# Antibody variants against a DUF6877 domain-containing protein

The site on this DUF6877 domain-containing protein posed a problem of mixed chemistry. Its helices and an adjoining loop placed acidic and basic side chains close together, among aromatic rings, glutamines and exposed glycine backbone. An antibody Fv had to cover these groups while making up for the water it displaced.

Target sequence: MNIKPVPVALVGETLKSFAPLYELNQIACELPLSVLSDVKQRIGDWLASGGKETDPYIKQQVAYAQKVYQALKGGEKG

Starting heavy and light variable domains: VH: QVQLQESGPGLVKPSQTLSLTCSFSGFSLSNDYDAVGWIRQPSGKGLEWLAHILYDDRKYYNPSLKSRLTISKDTSKNQVSLKITSVTAADTAVYFCAHLDFEWMKLDYWGQGTLVTVSS VL: DIQMTQSTSSLSASVGDRVTITCRASQSISSFLNWYQQKPGKAVKLLIYYASTLQSGVPSRFSGSGSGTDYTLTISSLQQEDFATYFCQQGTSQSLTFGQGTKLEIK

Structure prediction before any mutation:
């Protein structure tokens, strides 16, 4: 939300490292509330325990949310 | 093939420092998918995670033991070490090292374990 | 800090029985629940991760289910080699915690 998806590769490596959460934010408002809430809780717990936003665990959480989002768009091809 | 093996002193006197080494093969600590962790088990009791370390030297410790634990790695030797200071009889346990898959937080390969007894 | 509880410390069963072992988390762990098998003197073996996914090489008689705080491991037809202690473990954060274990003994 509140995003200015503008060019941020300017801040060196850090912003590339945060790509998973950026991708989540792009679809967040279209996710079922239960899925979004659950994913946000798991991400929050991970970060609070000293994990990084670019860890494989976070990438896997975002991938799950993306699969739910794609399924909800309905249009799928086989 | 992923393999891990622990080595340690067998017997340690109270108040001394327990040092353990994990030697592994079949993976290296070279990316953020692989970690090595330490888990212990007192006789007849359950499993207790102690610490784990990643390739970029991030280290995570069991909060209840953090003040006594030091984990380190020697990437060139494929080794991870754990030190536990000020040991007591409560530290008598079998100590395992294991590969931690950092995507699923699963301990998918374990060593056979090494018994450490703390006794005067 | 997430506490994992296995309410049953031991179970007796016979070869061929269907066995269910339960594990409860003190808060939702969103299926980040793994199951391990331990036999005396042997390396611990991962059976199931993410609540229901079988680790490679694990027999299909093992299955896992559950969500939120309540999880189960089921062995559909117990074999002689399945007598062991079973642990659950949560992996939602950097602080890993295990259940106390459930020992499965021969009846």
């Amino acid at each position: 939300m509140n995003i200015k998806p503008v060019p941020v590769a300017l801040v060196g490596e850090t912003l590339k490292s945060f790509a998973p959460l950026y991708e989540l934010n792009q679809i967040a408002c279209e996710l079922p509330l239960s899925v979004l809430s659950d994913v946000k809780q798991r991400i929050g717990d991970w970060l609070a325990s000293g994990g990084k936003e670019t860890d494989p665990y976070i990438k896997q959480q975002v991938a799950y949310a993306q699969k739910v989002y794609q399924a909800l768009k309905g249009g799928e091809k086989g | 093939q992923v393999q891990l093996q622990e080595s340690g002193p067998g017997l340690v006197k109270p108040s001394q420092t327990l040092s353990l080494t994990c030697s592994f093969s079949g993976f290296s600590l070279s990316n953020d998918y692989d970690a090595v962790g330490w888990i212990r088990q007192p006789s007849g009791k359950g499993l207790e995670w102690l610490a784990h370390i990643l390739y970029d030297d991030r280290k995570y410790y069991n909060p209840s033991l953090k003040s006594r634990l030091t984990i380190s790695k020697d990437t060139s030797k494929n080794q991870v070490s754990l030190k536990i200071t000020s040991v007591t009889a409560a530290d008598t346990a079998v100590y395992f090292c294991a590969h931690l898959d950092f995507e699923w937080m699963k301990l998918d390969y374990w060593g056979q374990g090494t018994l450490v007894t703390v006794s005067s | 800090d997430i506490q994992m509880t296995q309410s049953t410390s031991s179970l007796s069963a016979s070869v061929g029985d269907r066995v269910t072992i339960t594990c409860r988390a003190s808060q939702s762990i969103s299926s980040f629940l793994n199951w391990y098998q331990q036999k005396p003197g042997k390396a611990v073996k991962l059976l199931i991760y993410y609540a229901s996914t079988l680790q490679s090489g694990v027999p299909s008689r093992f299955s896992g289910s559950g969500s939120g705080t309540d999880y189960t491991l089921t062995i559909s037809s117990l074999q002689q080699e399945d007598f062991a202690t079973y642990f659950c473990q949560q992996g939602t954060s950097q602080s890993l915690t295990f259940g106390q274990g459930t020992k499965l003994e021969i009846k």

All structures were computational predictions, and all outcomes were calculated from the modelled interfaces rather than measured. Residues were numbered sequentially along each chain, not by an antibody convention. Each variant was built on the working design, the highest ranked up to that point, and compared with it.

## Aspartate in place of light Ser30

Light Ser30, in CDR-L1, hydrogen-bonded to target Asp38 and Arg42 and lay against the arginine. With aspartate in its place, the variant ranked far lower and was set aside. Its position on the target could not be modelled reliably. Although an acid might have paired with Arg42, repulsion from Asp38 plausibly outweighed that attraction.

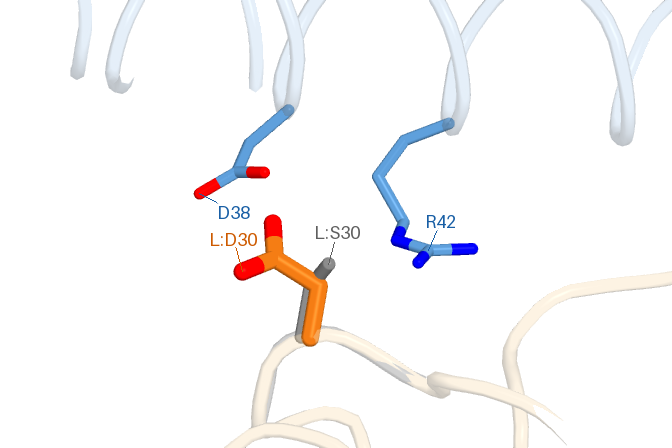
Aspartate (orange) in place of light Ser30 (gray), with target Asp38 and Arg42 (blue). Here and below, any dashes link polar atoms that lie close in one sampled model; the discussion ignores those that don't recur across predictions.

## Glutamine in place of light Thr92

Glutamine replaced light Thr92, a CDR-L3 residue whose backbone hydrogen-bonded to target Tyr57. Binding was predicted to weaken sharply, so threonine stayed. No dependable complex emerged, and a backbone bond alone did not explain a side-chain preference. The branched threonine may have helped shape the loop.

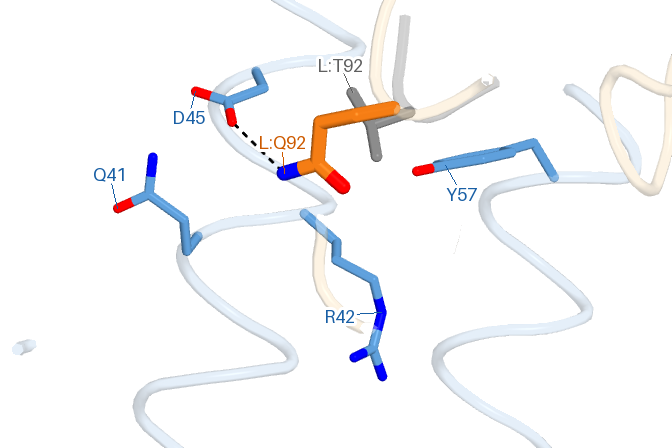
Glutamine in place of light Thr92, with target Gln41, Arg42, Asp45 and Tyr57.

## Phenylalanine in place of heavy Arg58, leucine in place of heavy Phe102

Heavy Arg58, in CDR-H2, formed a salt bridge with target Asp55 while resting against the like-charged Lys52. Heavy Phe102, in CDR-H3, touched target Trp46 and Asp55. With phenylalanine and leucine in their respective places, the variant ranked much lower, and neither edit was kept. Its binding geometry was uncertain. Loss of the salt bridge, the aromatic contact or both could have been responsible.

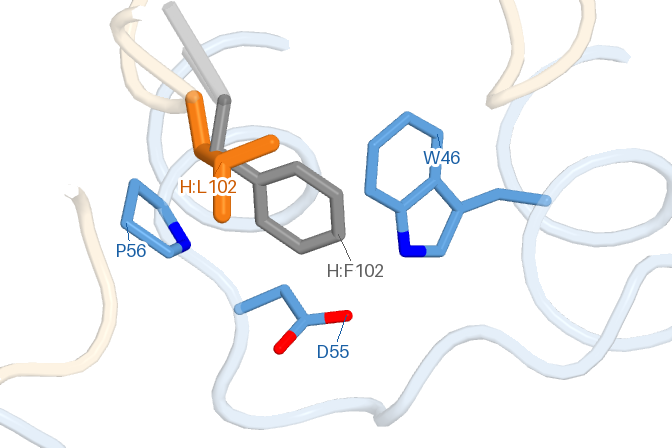
Leucine in place of heavy Phe102, with target Trp46, Asp55 and Pro56.

## Isoleucine in place of heavy Asp32

In CDR-H1, heavy Asp32 touched target Pro56 and sat near another acid, target Asp55. Isoleucine in its place ranked lower and was dropped. The model gave no trustworthy placement, but removing the like charge was evidently not enough. A hydrocarbon side chain probably suited these polar surroundings poorly.

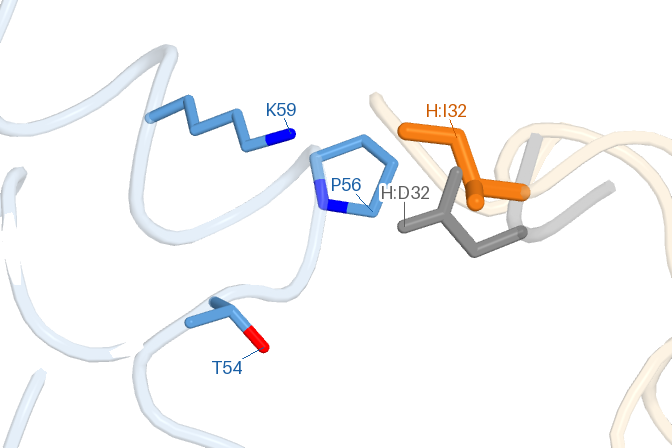
Isoleucine in place of heavy Asp32, overlaid on the earlier design's pose, with target Thr54, Pro56 and Lys59.

## Valine in place of heavy Tyr60

Heavy Tyr60, in CDR-H2, lay against Gly50 in the target's loop and hydrogen-bonded to its backbone. Valine here was predicted to weaken binding, and tyrosine remained. The new contacts were unresolved, though valine, short and without a hydroxyl, seemed unlikely to reproduce either interaction.

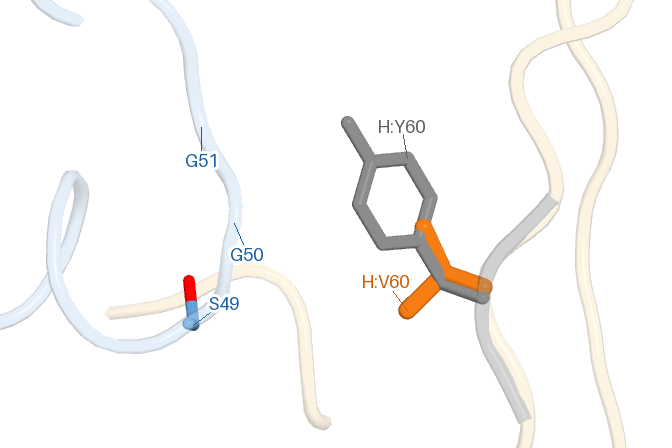
Valine in place of heavy Tyr60, with target Ser49, Gly50 and Gly51.

## Glutamate in place of heavy Asp32, threonine in place of light Ser93

This variant put glutamate in place of heavy Asp32, beside target Asp55 and Pro56, and threonine in place of light Ser93, which only grazed target Asp45, Trp46 and Ser49 from CDR-L3. It ranked higher and became the working design.

Heavy Glu32 kept the proline contact, no longer crowded target Asp55 and formed a salt bridge with target Lys59. Light Thr93 settled against target Asp45. Glutamate's extra methylene probably brought its charge to a better partner, while threonine offered more contact surface, but their contributions could not be separated.

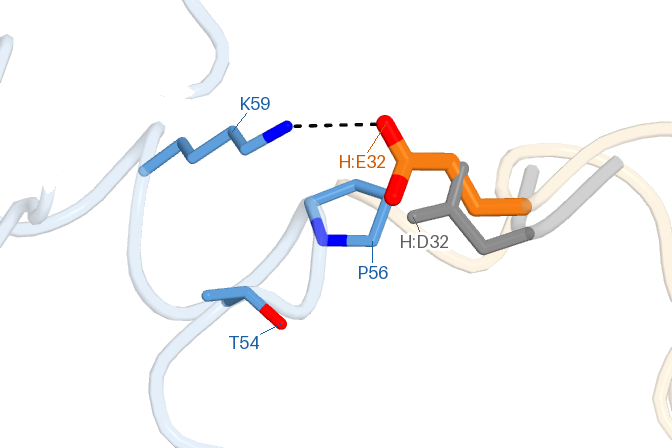
Glutamate in place of heavy Asp32, with target Thr54, Pro56 and Lys59.

## Tyrosine in place of light Ser95

Light Ser95, in CDR-L3, had no consistent contact with the target. Tyrosine in its place was predicted to strengthen binding and was carried forward. The larger side chain reached target Ser49, which may have accounted for part of the gain.

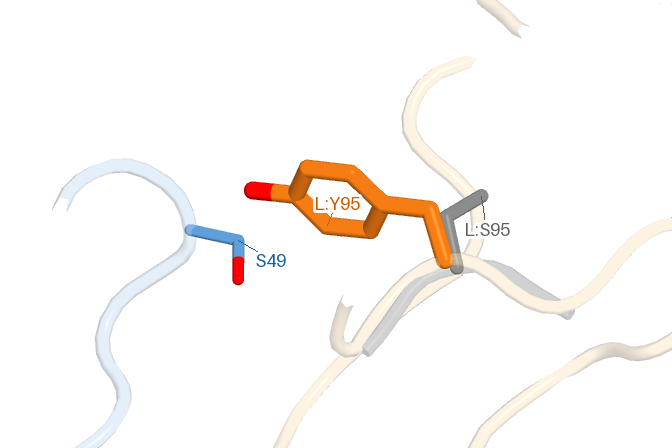
Tyrosine in place of light Ser95, with target Ser49.

## Serine in place of heavy Asp56

Serine replaced heavy Asp56, the CDR-H2 residue that formed a salt bridge with target Lys52. The variant ranked far lower and was discarded. Serine found no lasting partner, and heavy Glu32 now sat near the like-charged target Asp55. The lost acid had probably both held the lysine and offset the positive charge of nearby heavy Arg58.

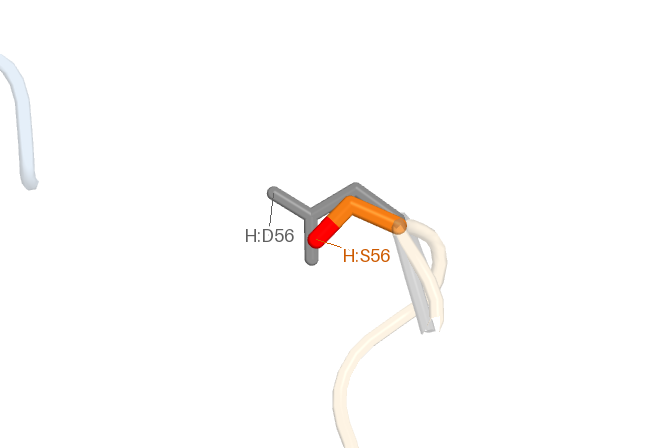
Serine in place of heavy Asp56, with the earlier binder overlaid on the new pose and no target residue within drawing range.

## Tryptophan in place of light Gln94

Light Gln94, in CDR-L3, rested against target Trp46 and Ser49, and its backbone hydrogen-bonded to that serine. Predicted binding weakened greatly with tryptophan, so glutamine was retained. The complex could not be placed with confidence. The rigid indole may have been too bulky for a space that accepted a flexible amide.

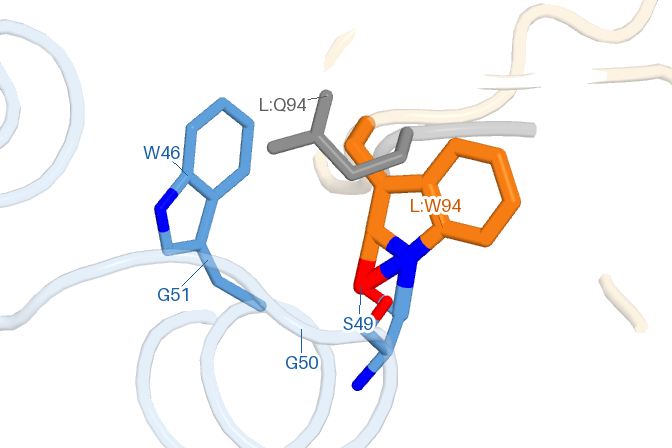
Tryptophan in place of light Gln94, with target Trp46, Ser49, Gly50 and Gly51.

## Threonine in place of light Tyr95

Threonine took the place of light Tyr95, which touched target Ser49. This variant ranked much lower, and tyrosine stayed. Threonine made no persistent target contact. Beyond its shorter reach, its branching next to the backbone may have disturbed CDR-L3.

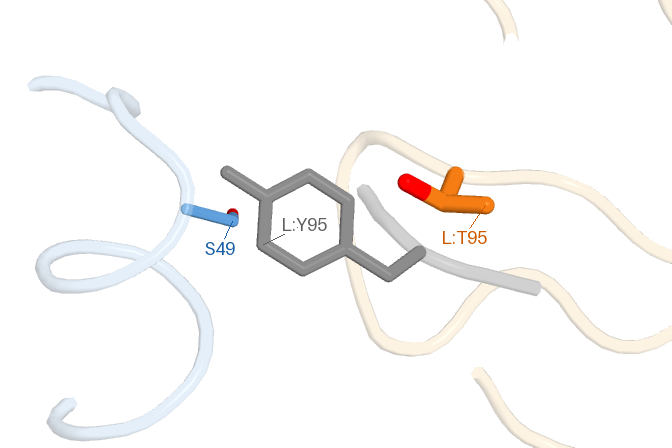
Threonine in place of light Tyr95, with target Ser49.

## Histidine in place of light Phe32

Light Phe32, in CDR-L1, nestled among target Arg42, Tyr57, Gln60 and Gln61. Histidine in its place ranked higher and entered the working design.

The imidazole stayed against Tyr57 and hydrogen-bonded to both glutamines, while light Thr92 picked up a contact with Arg42. Histidine probably suited this patch because it preserved a flat ring while offering the target's amides polar partners, which phenylalanine could not.

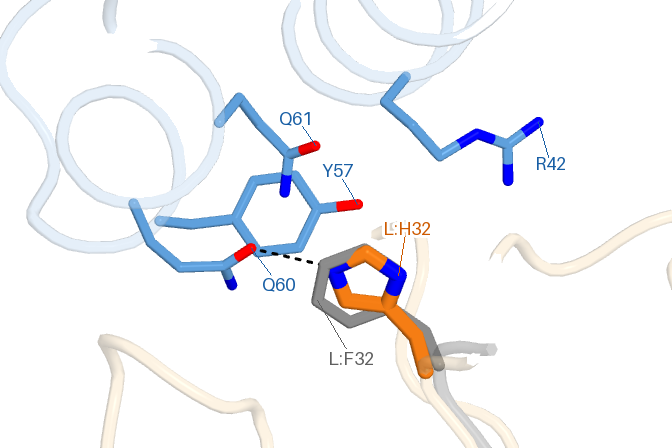
Histidine in place of light Phe32, with target Arg42, Tyr57, Gln60 and Gln61.

## Glutamine in place of light Tyr95

Light Tyr95, still against target Ser49, was exchanged for glutamine. The ranking was essentially unchanged, and the working design kept tyrosine. Glutamine had no regular target contact, but the backbone of light Ser28 gained a hydrogen bond to target Arg42.

Both glutamine and threonine gave up the Ser49 contact, so that loss alone could not explain their different outcomes. The new bond may have compensated, or the loop may have tolerated glutamine better. This variant also carried light His32, which complicated the comparison.

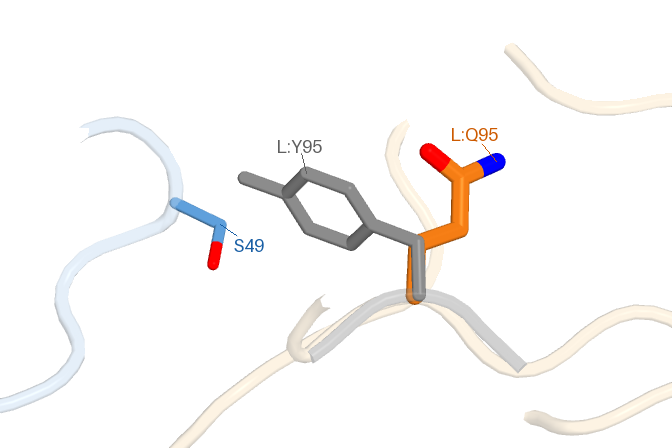
Glutamine in place of light Tyr95, with target Ser49.

## Tyrosines in place of light His32 and light Thr92

Light His32 engaged target Tyr57, Gln60 and Gln61, while light Thr92 touched target Arg42 and bonded through its backbone to Tyr57. Tyrosines at both positions were predicted to weaken binding severely and were not adopted.

Those local contacts survived, and light Tyr92 even added packing and a hydrogen bond with target Asp45. Elsewhere, however, target Tyr57 lost its backbone bond with heavy Phe102 and its contact with heavy Met105, and light Gln94 lost its bond to target Ser49. One or both larger rings may have shifted the antibody, at a cost to both chains.

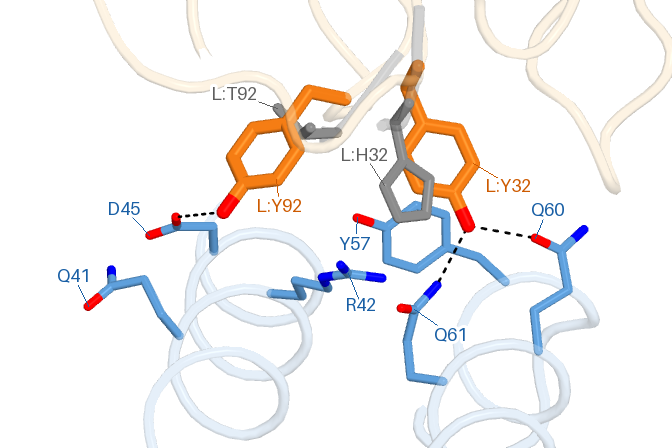
Tyrosines in place of light His32 and Thr92, with target Gln41, Arg42, Asp45, Tyr57, Gln60 and Gln61.

## Leucine in place of heavy Asp56, aspartate in place of heavy Tyr60

Leucine replaced heavy Asp56, the partner of target Lys52, and aspartate replaced heavy Tyr60, the partner of target Gly50. The pair ranked far lower and was left behind. No reliable binding arrangement was found. The result agreed with the earlier single edits at these positions, suggesting that both original residues helped hold the target's loop.

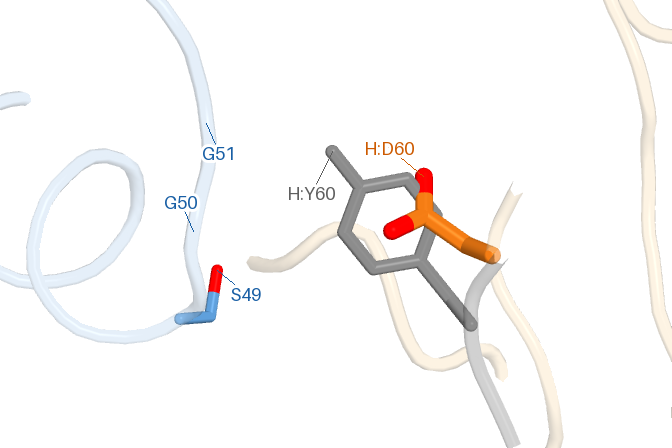
Aspartate in place of heavy Tyr60, with target Ser49, Gly50 and Gly51.

## Tryptophan in place of heavy Glu32

Heavy Glu32 touched target Pro56 and paired with target Lys59. Tryptophan in its place ranked much lower, so glutamate remained. The indole contacted both residues but could form no salt bridge. Heavy Phe102 gained a contact with Pro56 and lost its backbone bond to target Tyr57. Together with the isoleucine variant, this suggested that charge mattered more here than hydrophobic surface.

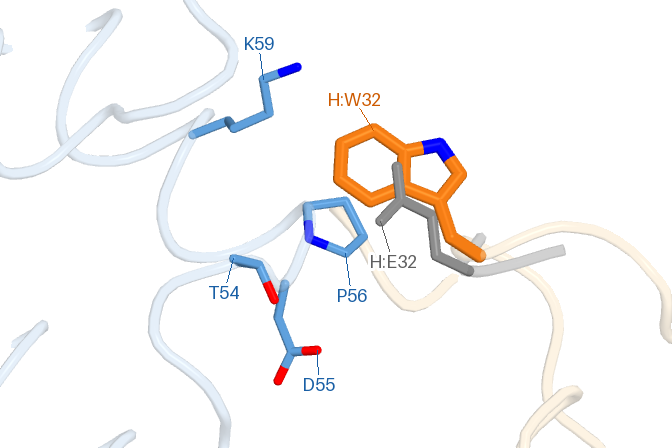
Tryptophan in place of heavy Glu32, with target Thr54, Asp55, Pro56 and Lys59.

## Asparagine in place of heavy Trp104

Heavy Trp104, in CDR-H3, leaned on target Gln60. Asparagine was predicted to weaken binding and was not kept. It scarcely reached Gln60, which also lost its hydrogen bond with light His32. The backbone bond between heavy Phe102 and target Tyr57 disappeared, although light Ser28 gained one to target Arg42. The indole may have held Gln60 in position for its other partners.

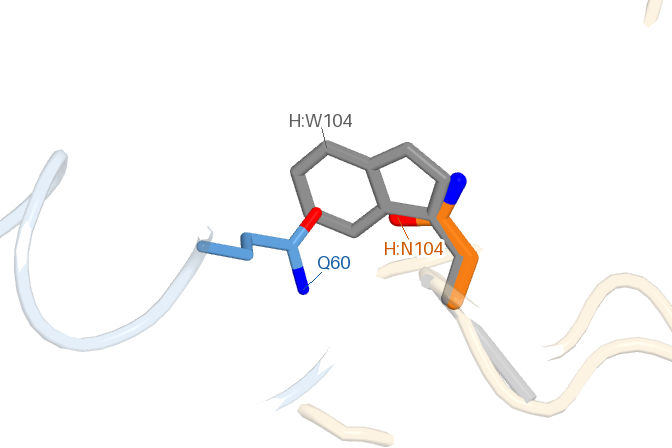
Asparagine in place of heavy Trp104, with target Gln60.

## The resulting design

The best design overall carried glutamate in place of heavy Asp32, histidine in place of light Phe32, threonine in place of light Ser93 and tyrosine in place of light Ser95. It ranked far higher than the start, and its interface was predicted with confidence.

Final sequences: VH: QVQLQESGPGLVKPSQTLSLTCSFSGFSLSNEYDAVGWIRQPSGKGLEWLAHILYDDRKYYNPSLKSRLTISKDTSKNQVSLKITSVTAADTAVYFCAHLDFEWMKLDYWGQGTLVTVSS VL: DIQMTQSTSSLSASVGDRVTITCRASQSISSHLNWYQQKPGKAVKLLIYYASTLQSGVPSRFSGSGSGTDYTLTISSLQQEDFATYFCQQGTTQYLTFGQGTKLEIK

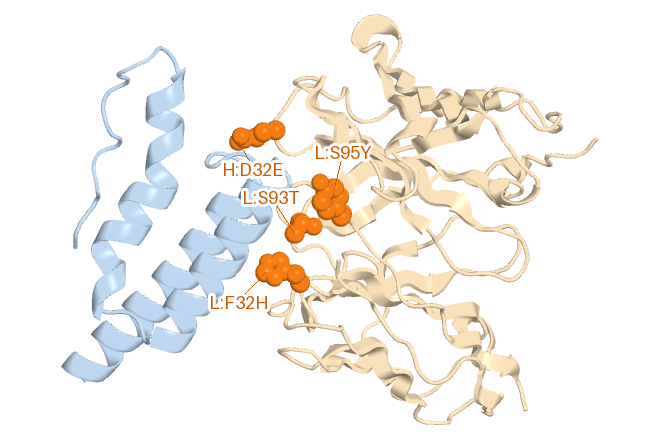
The whole final complex, with the target pale blue, the antibody pale orange and the side chains that differ from the start as orange spheres.

## What the predictions favored against this target

On the heavy chain, the predictions favored acids facing the target's lysines: Asp56 for Lys52 and Glu32 for Lys59. They also favored large aromatics, with heavy Tyr60 against target Gly50 and heavy Trp104 against target Gln60. Heavy Arg58 paired with target Asp55 and heavy Phe102 covered target Trp46, though these two were only edited together.

On the light chain, the preference was for small, neutral Ser30 beside target Asp38 and Arg42, and a compact polar ring, His32, against target Tyr57, Gln60 and Gln61. Light Thr92, Thr93 and Gln94 supplied modestly sized polar side chains along the target helix from Arg42 to Ser49. At light position 95, tyrosine outranked serine and threonine, and glutamine did about as well as tyrosine.

The predictions disfavored an acid beside target Asp38, neutral replacements for the lysine-facing acids, smaller side chains at heavy positions 60 and 104, and added bulk at light positions 92 and 94. Extra local contacts did not help when they came with the loss of several interactions elsewhere.